# Designing a nanobody against a Nitrosopumilus output domain

The surface this nanobody covers is mostly helical, with a short loop running out of one helix. It mixes exposed hydrophobic side chains, charges of both signs and accessible backbone carbonyls. It belongs to the target, a Nitrosopumilus output domain-containing protein from a Thermoprotei archaeon. All structures and binding effects described here are computed predictions, not measurements.

Target sequence: MSEKRELVRNFLKEVLSEVFAPSFYVVLEYHTSKMLGEDFADCLMRDPRKAYEIMTKVLNSEYTVHILDSLVSRHLESLGIDIKDSIMKLKEGDNKLIILAAEKYFKLRRRK

Starting nanobody: QVQLVESGGGLVQAGGSLRLSCAASGFTVSDYAMAWYRQAPGKEREWVAAINDEDGETRYADSVKGRFTISRDNAKNTVYLQMNSLKPEDTAVYYCNVRLVRRDYTIAKYWGQGTQVTVSA

The predicted pose of the binder on its target:
């Protein structure tokens, strides 16, 4: 669904910048474009395992991906969103938790 | 000026084959990832196949694995999509795509005009 895809894209841009590094999503897009000719969020929605592989390649360690998953989970918890392992579930081919996390994240955002 | 021109589409019966071509100008096809996308009526454009910008490794959507092959001919600056064992659900407009990545990590995306593939039952 294009709406869910855009929620996930924006969620990743904001949350990965907040919990890890401001340029990290740009690096994911760079590598996904070079490997697949595809946007990272599109890849994640189509093939969550491939998105996990790209994250692992960019971070050069599954251990670091586990750390990133923990940082995302803690950030969500601080916002009242009880969702864990949204990144690690991608390894199993499951993007449902990250979609749900994105939906809840933007439901709570009341800024403008 | 970057340009992509697809050709080779047409009407074919189920089980048949077609080869699509994407003639590129304004860049060298082996320097960048090239991809084929398709868009069926009433659906979003979807990724089909890609060849990377390094060793020429290819990747395919699950729905076309084993039936479609992406390749490139660097001498002709052209990318191909060989489509075998075609099914009615392969009916779509097929688009060629290139992403010109720059050293500052910006990405410029270019699309061809598309070529229609129609697979009759």
């Amino acid at each position: 669904m294009s709406e869910k895809r855009e929620l996930v894209r924006n969620f990743l841009k904001e949350v990965l910048s907040e919990v890890f590094a401001p340029s990290f999503y740009v690096v994911l897009e760079y590598h996904t474009s070079k490997m697949l000719g595809e946007d990272f969020a599109d890849c994640l929605m189509r093939d969550p395992r491939k998105a996990y592989e790209i994250m692992t390649k960019v971070l050069n360690s599954e251990y670091t991906v586990h750390i990133l998953d923990s940082l995302v989970s803690r950030h969500l918890e601080s916002l009242g969103i009880d969702i864990k392992d949204s990144i690690m579930k991608l390894k199993e081919g499951d993007n449902k938790l990250i979609i749900l996390a994105a939906e809840k994240y933007f439901k709570l955002r009341r800024r403008k | 000026q970057v340009q992509l021109v697809e050709s080779g589409g047409g009407l074919v019966q189920a089980g048949g084959s077609l080869r699509l071509s994407c003639a590129a100008s304004g860049f060298t096809v082996s320097d960048y990832a090239m991809a084929w996308y398709r868009q069926a009526p009433g659906k979003e454009r979807e990724w089909v196949a890609a060849i990377n910008d390094e060793d020429g490794e290819t990747r395919y959507a699950d729905s076309v694995k084993g039936r479609f092959t992406i390749s490139r001919d660097n001498a002709k600056n052209t990318v191909y999509l060989q489509m075998n064992s075609l099914k009615p659900e392969d009916t779509a407009v097929y688009y060629c795509n290139v992403r010109l990545v720059r050293r500052d990590y910006t990405i410029a995306k270019y699309w061809g005009q598309g070529t229609q593939v129609t697979v009759s039952a």

Residues are numbered sequentially along each chain, not by an antibody scheme. Each step makes substitutions in the best nanobody so far, called the parent, and is compared with it. Residues belong to the nanobody unless identified as the target's.

## Step 1

What does Ser30→Asp + Asn52→Asp + Asp55→Thr do across CDR1 and CDR2? It brings a large predicted loss, and the complex can no longer be modelled with confidence. Only Asn52 has a steady contact in the parent, against target Met35. A charge beside that hydrophobic side chain may be costly, but the substitutions cannot be judged separately.

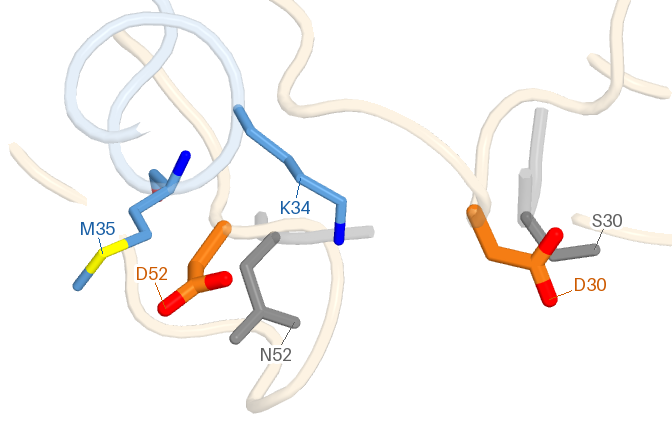
Asn52→Asp and Ser30→Asp with target Lys34 and Met35; in all close-ups, old side chains are gray, new ones orange and target residues blue. Here and below, any dashes link polar atoms that lie close in one sampled model; only those that persist from model to model count as bonds in the text.

## Step 2

How does Arg99→Asn fare in CDR3? The predicted loss is large, with no reliable pose. Arg99 lies against target Ser33, Gly37 and Glu38, hydrogen-bonds to Ser33 and the backbone of the latter two, and forms a salt bridge with target Asp39. Short, neutral asparagine presumably cannot span this network.

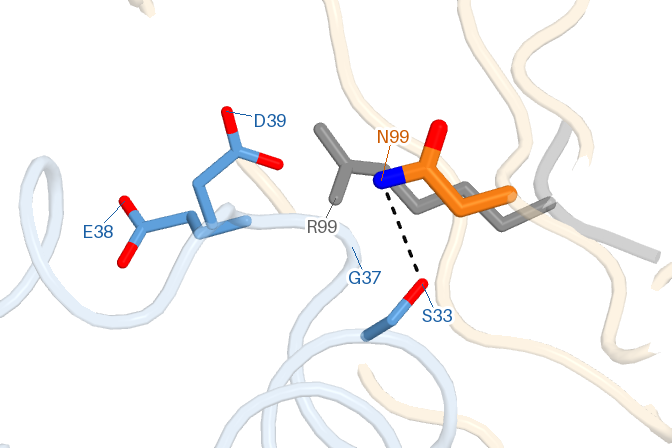
Arg99→Asn with target Ser33, Gly37, Glu38 and Asp39.

## Step 3

What follows from Ala33→Lys in CDR1? A large predicted loss follows, and the binder's placement becomes uncertain. Ala33 rests against target Lys34, so a lysine here probably crowds the interface and brings like charges together.

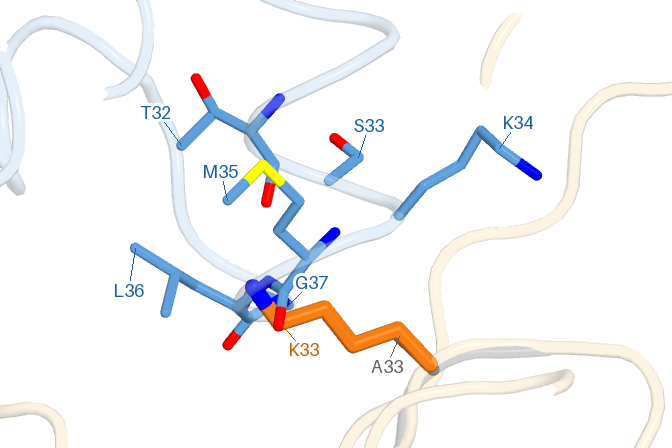
Ala33→Lys, overlaid on the parent's pose, with target Thr32 through Gly37.

## Step 4

What is the effect of Asn97→Lys + Val101→Leu + Arg102→Glu in CDR3? Together they give a large predicted loss and no dependable model of the complex. In the parent, Val101 sits against target Tyr30 and Lys34, while Asn97 and Arg102 only graze target Gly37 and Tyr30, respectively. The charge changes may matter, but no substitution is isolated.

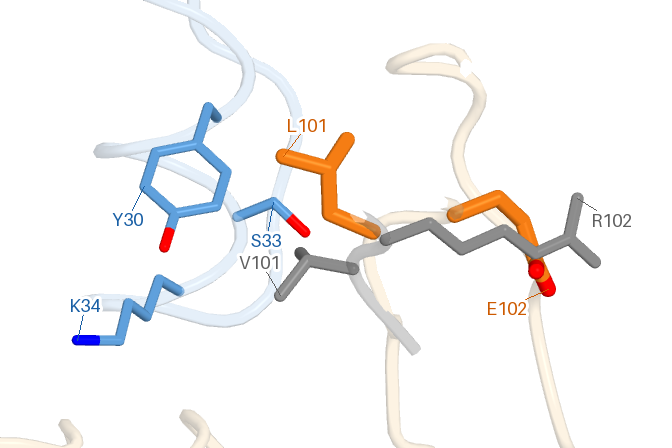
Val101→Leu and Arg102→Glu with target Tyr30, Ser33 and Lys34.

## Step 5

How does the design respond to Tyr105→Ala in CDR3? It shows a predicted loss. Tyr105 covers target Val26, Val27 and Tyr30, whereas alanine only brushes Val26. Arg99 also loses its hydrogen bonds to target Ser33 and the Glu38 backbone, suggesting that the ring helps seat the whole loop.

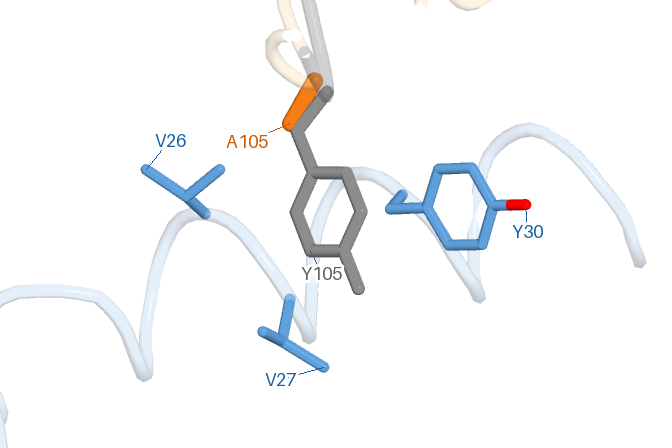
Tyr105→Ala with target Val26, Val27 and Tyr30.

## Step 6

What does Ala33→Thr do in CDR1? It yields a predicted gain and becomes the parent. Where alanine simply rests on target Lys34, threonine hydrogen-bonds to that residue's backbone. A compact side chain with a hydroxyl seems to suit this spot, enough to outweigh the lost packing of Asn52 on target Met35 and of Asp53 on target Lys34.

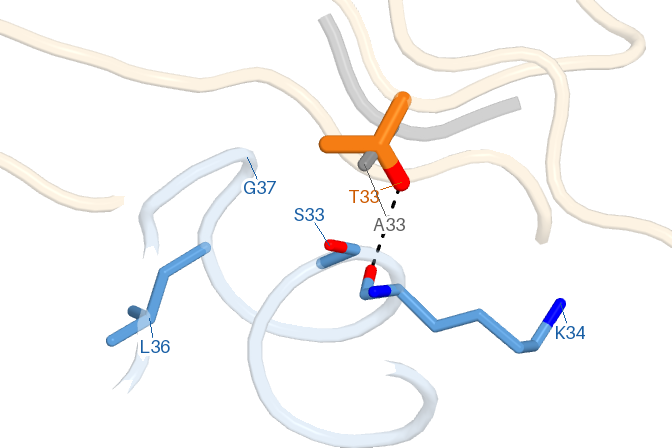
Ala33→Thr with target Ser33, Lys34, Leu36 and Gly37.

## Step 7

What comes of Val101→Leu + Arg102→Gly + Arg103→Pro in CDR3? The result is a predicted gain, and all three are carried forward. Leu101 keeps valine's contacts with target Tyr30 and Lys34, Gly102 still only skims Tyr30, and position 103 stays clear of the target.

The new contacts appear elsewhere: Thr33 meets target Leu36, Asp53 packs against target Lys34 again, and Glu54 forms a salt bridge with that lysine. Glycine and proline may reshape the loop, and removing arginines may ease the approach to the lysine, but no single substitution can take the credit. Leucine, also present in step 4, is evidently tolerated in this setting.

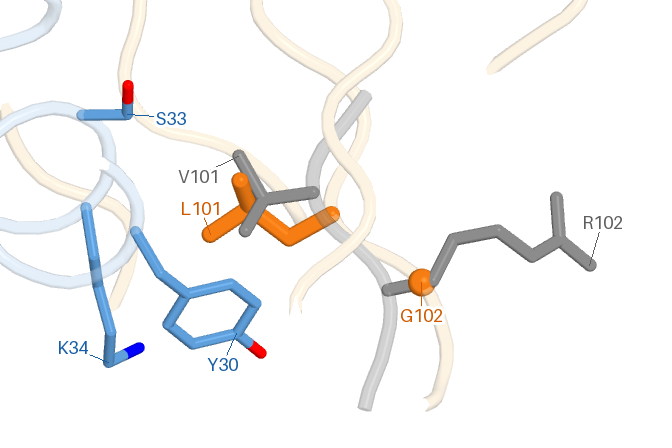
Val101→Leu and Arg102→Gly with target Tyr30, Ser33 and Lys34.

## Step 8

How does Glu54→Asp + Tyr105→Arg + Lys109→Gly compare with the parent? It is a large predicted loss, without a trustworthy pose. The set shortens the acid paired with target Lys34, replaces the ring lying on target Val27 and Tyr30, and removes Lys109's salt bridge to target Asp39. Any of these could contribute.

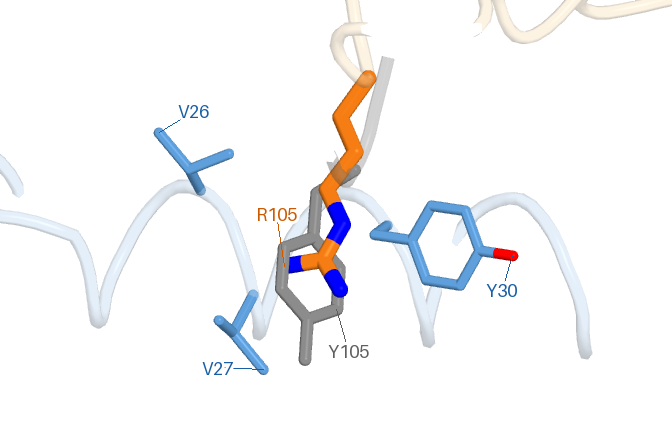
Tyr105→Arg with target Val26, Val27 and Tyr30.

## Step 9

What happens with Ala50→Pro + Asp53→Phe + Ile107→Tyr? A large loss is predicted. In CDR2, Pro50 retains the contact with target Leu36, and Phe53 touches target Lys34 but cannot pair with its charge. In CDR3, Tyr107 keeps target Tyr30 while exchanging Glu29 for Ser33.

Asn52 gains a hydrogen bond to the target's Lys34 backbone, yet Thr33, Leu101 and Tyr105 lose their packing on target Leu36, Lys34 and Val27, respectively. The added bulk may unsettle the fit.

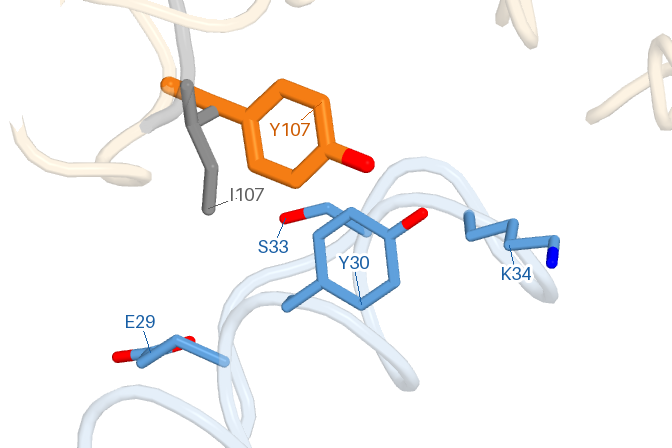
Ile107→Tyr with target Glu29, Tyr30, Ser33 and Lys34.

## Step 10

What does Lys109→Arg do in CDR3? Predicted binding is essentially unchanged, so the parent keeps its lysine. Both side chains form a salt bridge with target Asp39, which suggests that either long, positive residue serves.

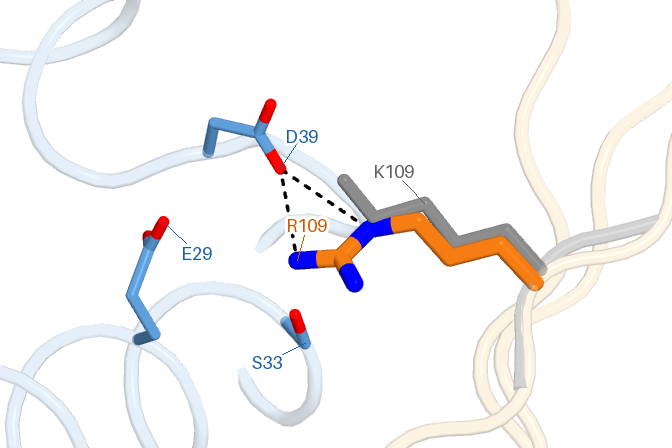
Lys109→Arg with target Glu29, Ser33 and Asp39.

## Step 11

Where does Glu54→Phe + Arg99→Ser + Tyr105→Phe leave the design? It suffers a large predicted loss and has no well-defined placement. The charges that pair with target Lys34 and Asp39 both disappear, and the ring at 105 loses its hydroxyl. Given step 2, replacing Arg99 could be enough to explain this.

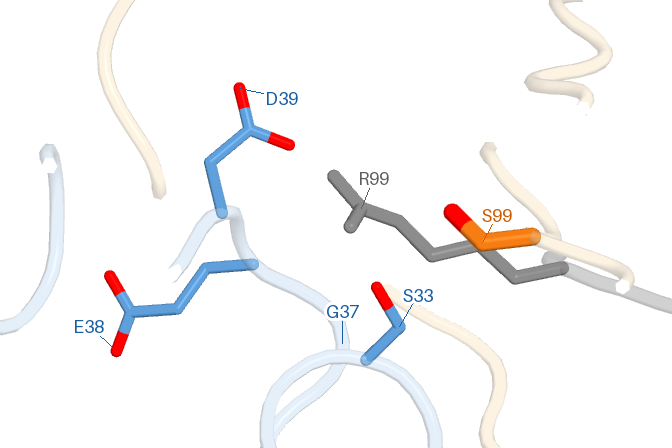
Arg99→Ser with target Ser33, Gly37, Glu38 and Asp39.

## Step 12

How does Arg99→Tyr perform? This is a large predicted loss, with the pose unresolved. Tyrosine offers size and a hydroxyl, but it has no positive charge for target Asp39, and its rigid ring probably cannot reproduce arginine's hydrogen bonds along the target loop.

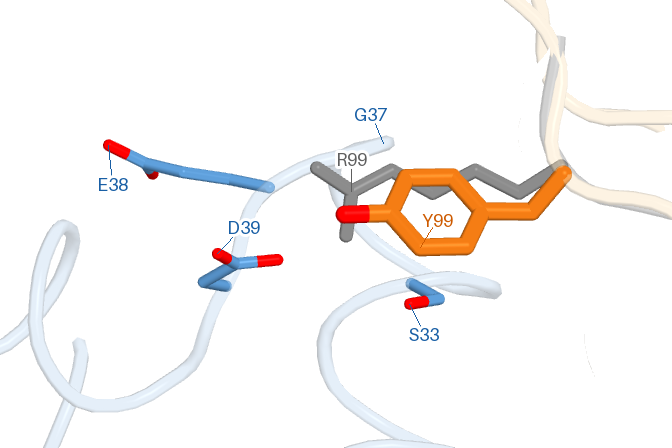
Arg99→Tyr, overlaid on the parent's pose, with target Ser33, Gly37, Glu38 and Asp39.

## Step 13

What results from Ser30→Arg + Thr33→Val + Ile107→Val? The outcome is a large predicted loss. Arg30, like serine, makes no lasting contact. Val33 lies against target Ser33, Lys34 and Gly37, but gives up threonine's backbone hydrogen bond and its contact with target Leu36. Val107 hardly reaches target Glu29, where isoleucine packs on both Glu29 and Tyr30, and Asp53 loses its packing on target Lys34.

Because valine resembles threonine in shape, the result is consistent with a role for the hydroxyl, although the other substitutions prevent a clean comparison.

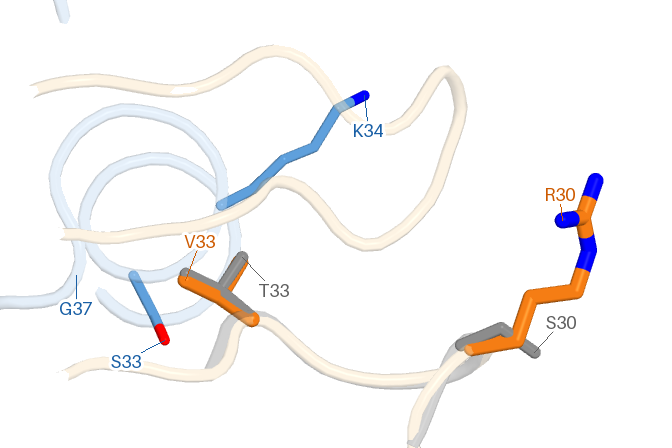
Thr33→Val and Ser30→Arg with target Ser33, Lys34 and Gly37, the parent overlaid on the variant's pose.

## Step 14

What does Arg99→Asn do in the current parent? As in step 2, there is a large predicted loss and no reliable pose. The contacts gained since then apparently cannot make up for arginine's hold on target Ser33 and the Gly37–Asp39 loop.

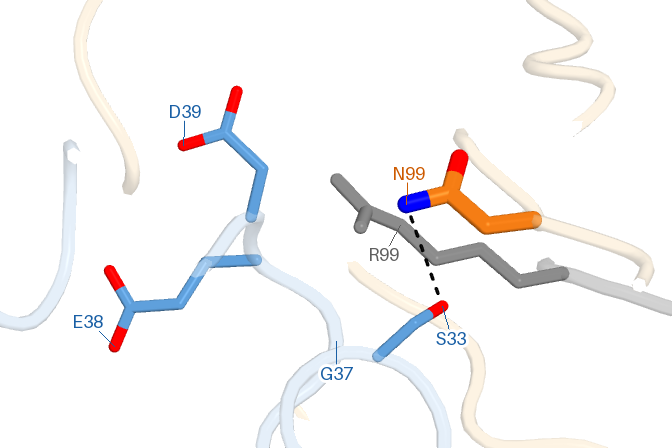
Arg99→Asn with target Ser33, Gly37, Glu38 and Asp39.

## Step 15

How does Arg59→Lys + Arg99→Pro + Tyr105→Trp turn out? It produces a large predicted loss, leaving the binding geometry in doubt. Lysine preserves the positive charge at CDR2 position 59, near target Leu36 and Lys50, and tryptophan enlarges the ring facing target Val27 and Tyr30. The loss of Arg99's network is the likeliest cause, so little can be concluded about the other two.

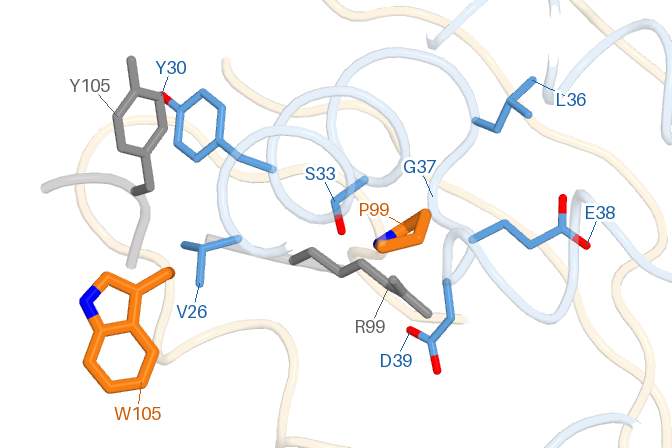
Arg99→Pro and Tyr105→Trp, overlaid on the parent's pose, with target Val26, Tyr30, Ser33 and Leu36 through Asp39.

## Step 16

What is the effect of Asn52→Ile + Arg59→Gly + Asn97→Phe? The predicted loss is large, and no convincing pose emerges. Glycine removes a like charge near target Lys50, but also the side chain that covers target Leu36. The parent's Asn52 only brushes target Lys34 and Met35, and Asn97 target Gly37, so bulkier hydrophobic replacements may not fit. The contacts do not single out a cause.

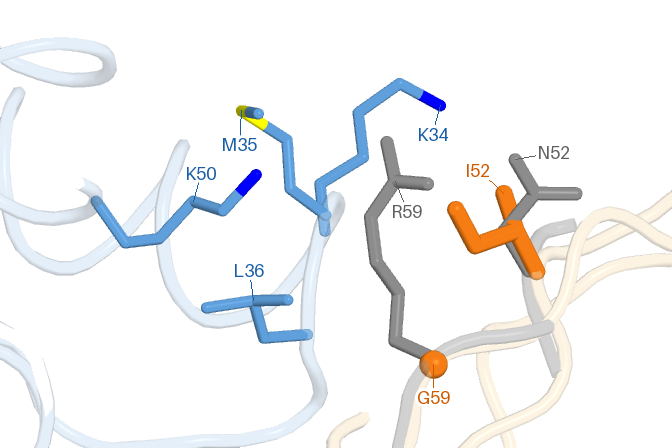
Asn52→Ile and Arg59→Gly, overlaid on the parent's pose, with target Lys34, Met35, Leu36 and Lys50.

## Step 17

What follows from Asp53→Ser + Leu101→Phe + Tyr105→Phe? This combination gives a large predicted loss. Ser53 has neither the packing nor the salt bridge with target Lys34. Phe101 adds target Ser33 to leucine's contacts, but Phe105 no longer stays on the target. Thr33 also comes away from target Leu36, and Ile107 from target Tyr30. The larger ring at 101 may displace its neighbours, though the missing charge and hydroxyl could matter as much.

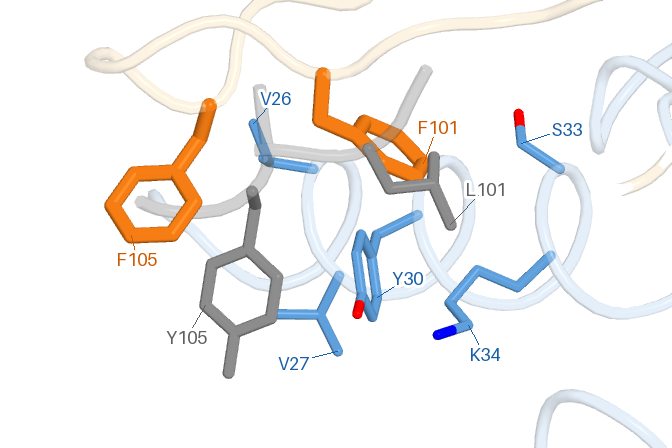
Leu101→Phe and Tyr105→Phe with target Val26, Val27, Tyr30, Ser33 and Lys34.

## Step 18

How does Arg99→Pro fare alone? It causes a large predicted loss, with no credible placement. Proline's side chain can neither donate hydrogen bonds to the target loop nor pair with target Asp39, and it constrains the CDR3 backbone. This substitution could account for step 15 by itself.

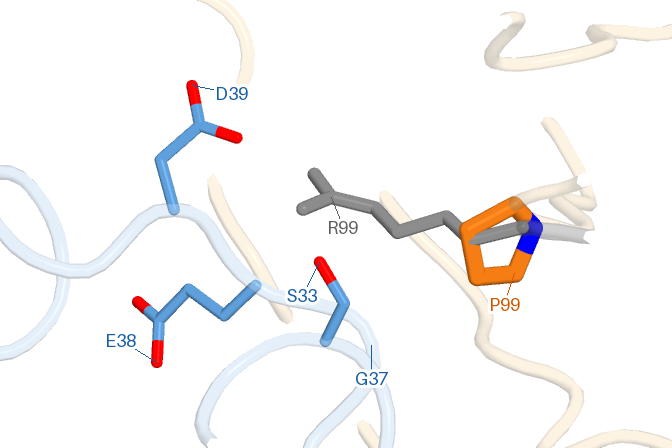
Arg99→Pro, overlaid on the parent's pose, with target Ser33, Gly37, Glu38 and Asp39.

## Step 19

What does Tyr105→Asp do? The answer is a predicted loss. Aspartate touches target Val26 and Tyr30 but not Val27, and Thr33 loses its contact with target Leu36. Like alanine in step 5, it probably covers this hydrophobic patch less well than tyrosine does.

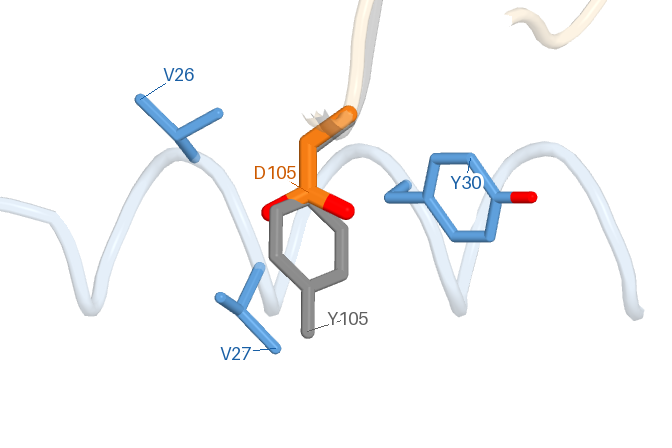
Tyr105→Asp with target Val26, Val27 and Tyr30.

## What this target wants from a binder

The best design is the one from step 7, carrying Ala33→Thr + Val101→Leu + Arg102→Gly + Arg103→Pro. It shows a large predicted gain over the start, and its interface is modelled with confidence.

Final nanobody: QVQLVESGGGLVQAGGSLRLSCAASGFTVSDYTMAWYRQAPGKEREWVAAINDEDGETRYADSVKGRFTISRDNAKNTVYLQMNSLKPEDTAVYYCNVRLLGPDYTIAKYWGQGTQVTVSA

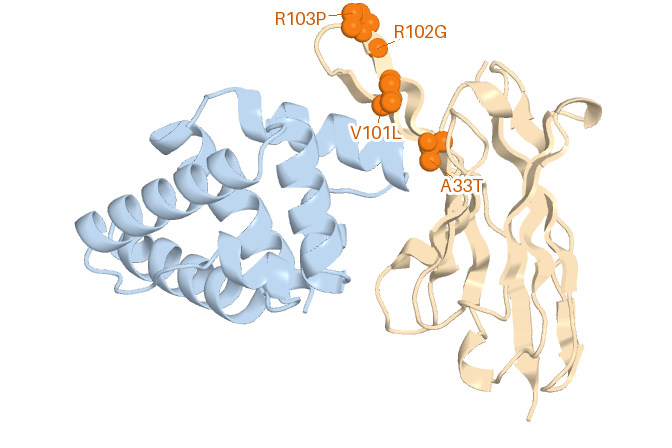
The final complex, with the target pale blue, the binder pale orange and side chains that differ from the start as orange spheres.

The predictions most clearly favor arginine at 99, whose reach, charge and hydrogen bonds engage target Ser33 and the Gly37–Asp39 loop. Lysine or arginine at 109 supplies another partner for target Asp39. Beside them, Tyr105 covers target Val27 and Tyr30, while the aliphatic Leu101 and Ile107 also lie on Tyr30, with Gly102 and Pro103 in the loop between.

Around target Lys34, the predictions favor threonine at 33 for the backbone hydrogen bond and, on evidence from combined substitutions, acids at 53 and 54 for the charge. Target Leu36 is covered by Thr33, Ala50, Arg59 and framework Trp47. Trp47 and Tyr37 also hydrogen-bond to the target backbone, and framework Glu44 engages target Ser2 and Arg5, but no step tests these three positions.

The predictions argue against replacing Arg99, placing lysine at 33, or reducing Tyr105 to a small or acidic residue. More tentatively, they disfavor adding aromatic bulk at 53, 101 or 107, where it accompanies lost packing elsewhere.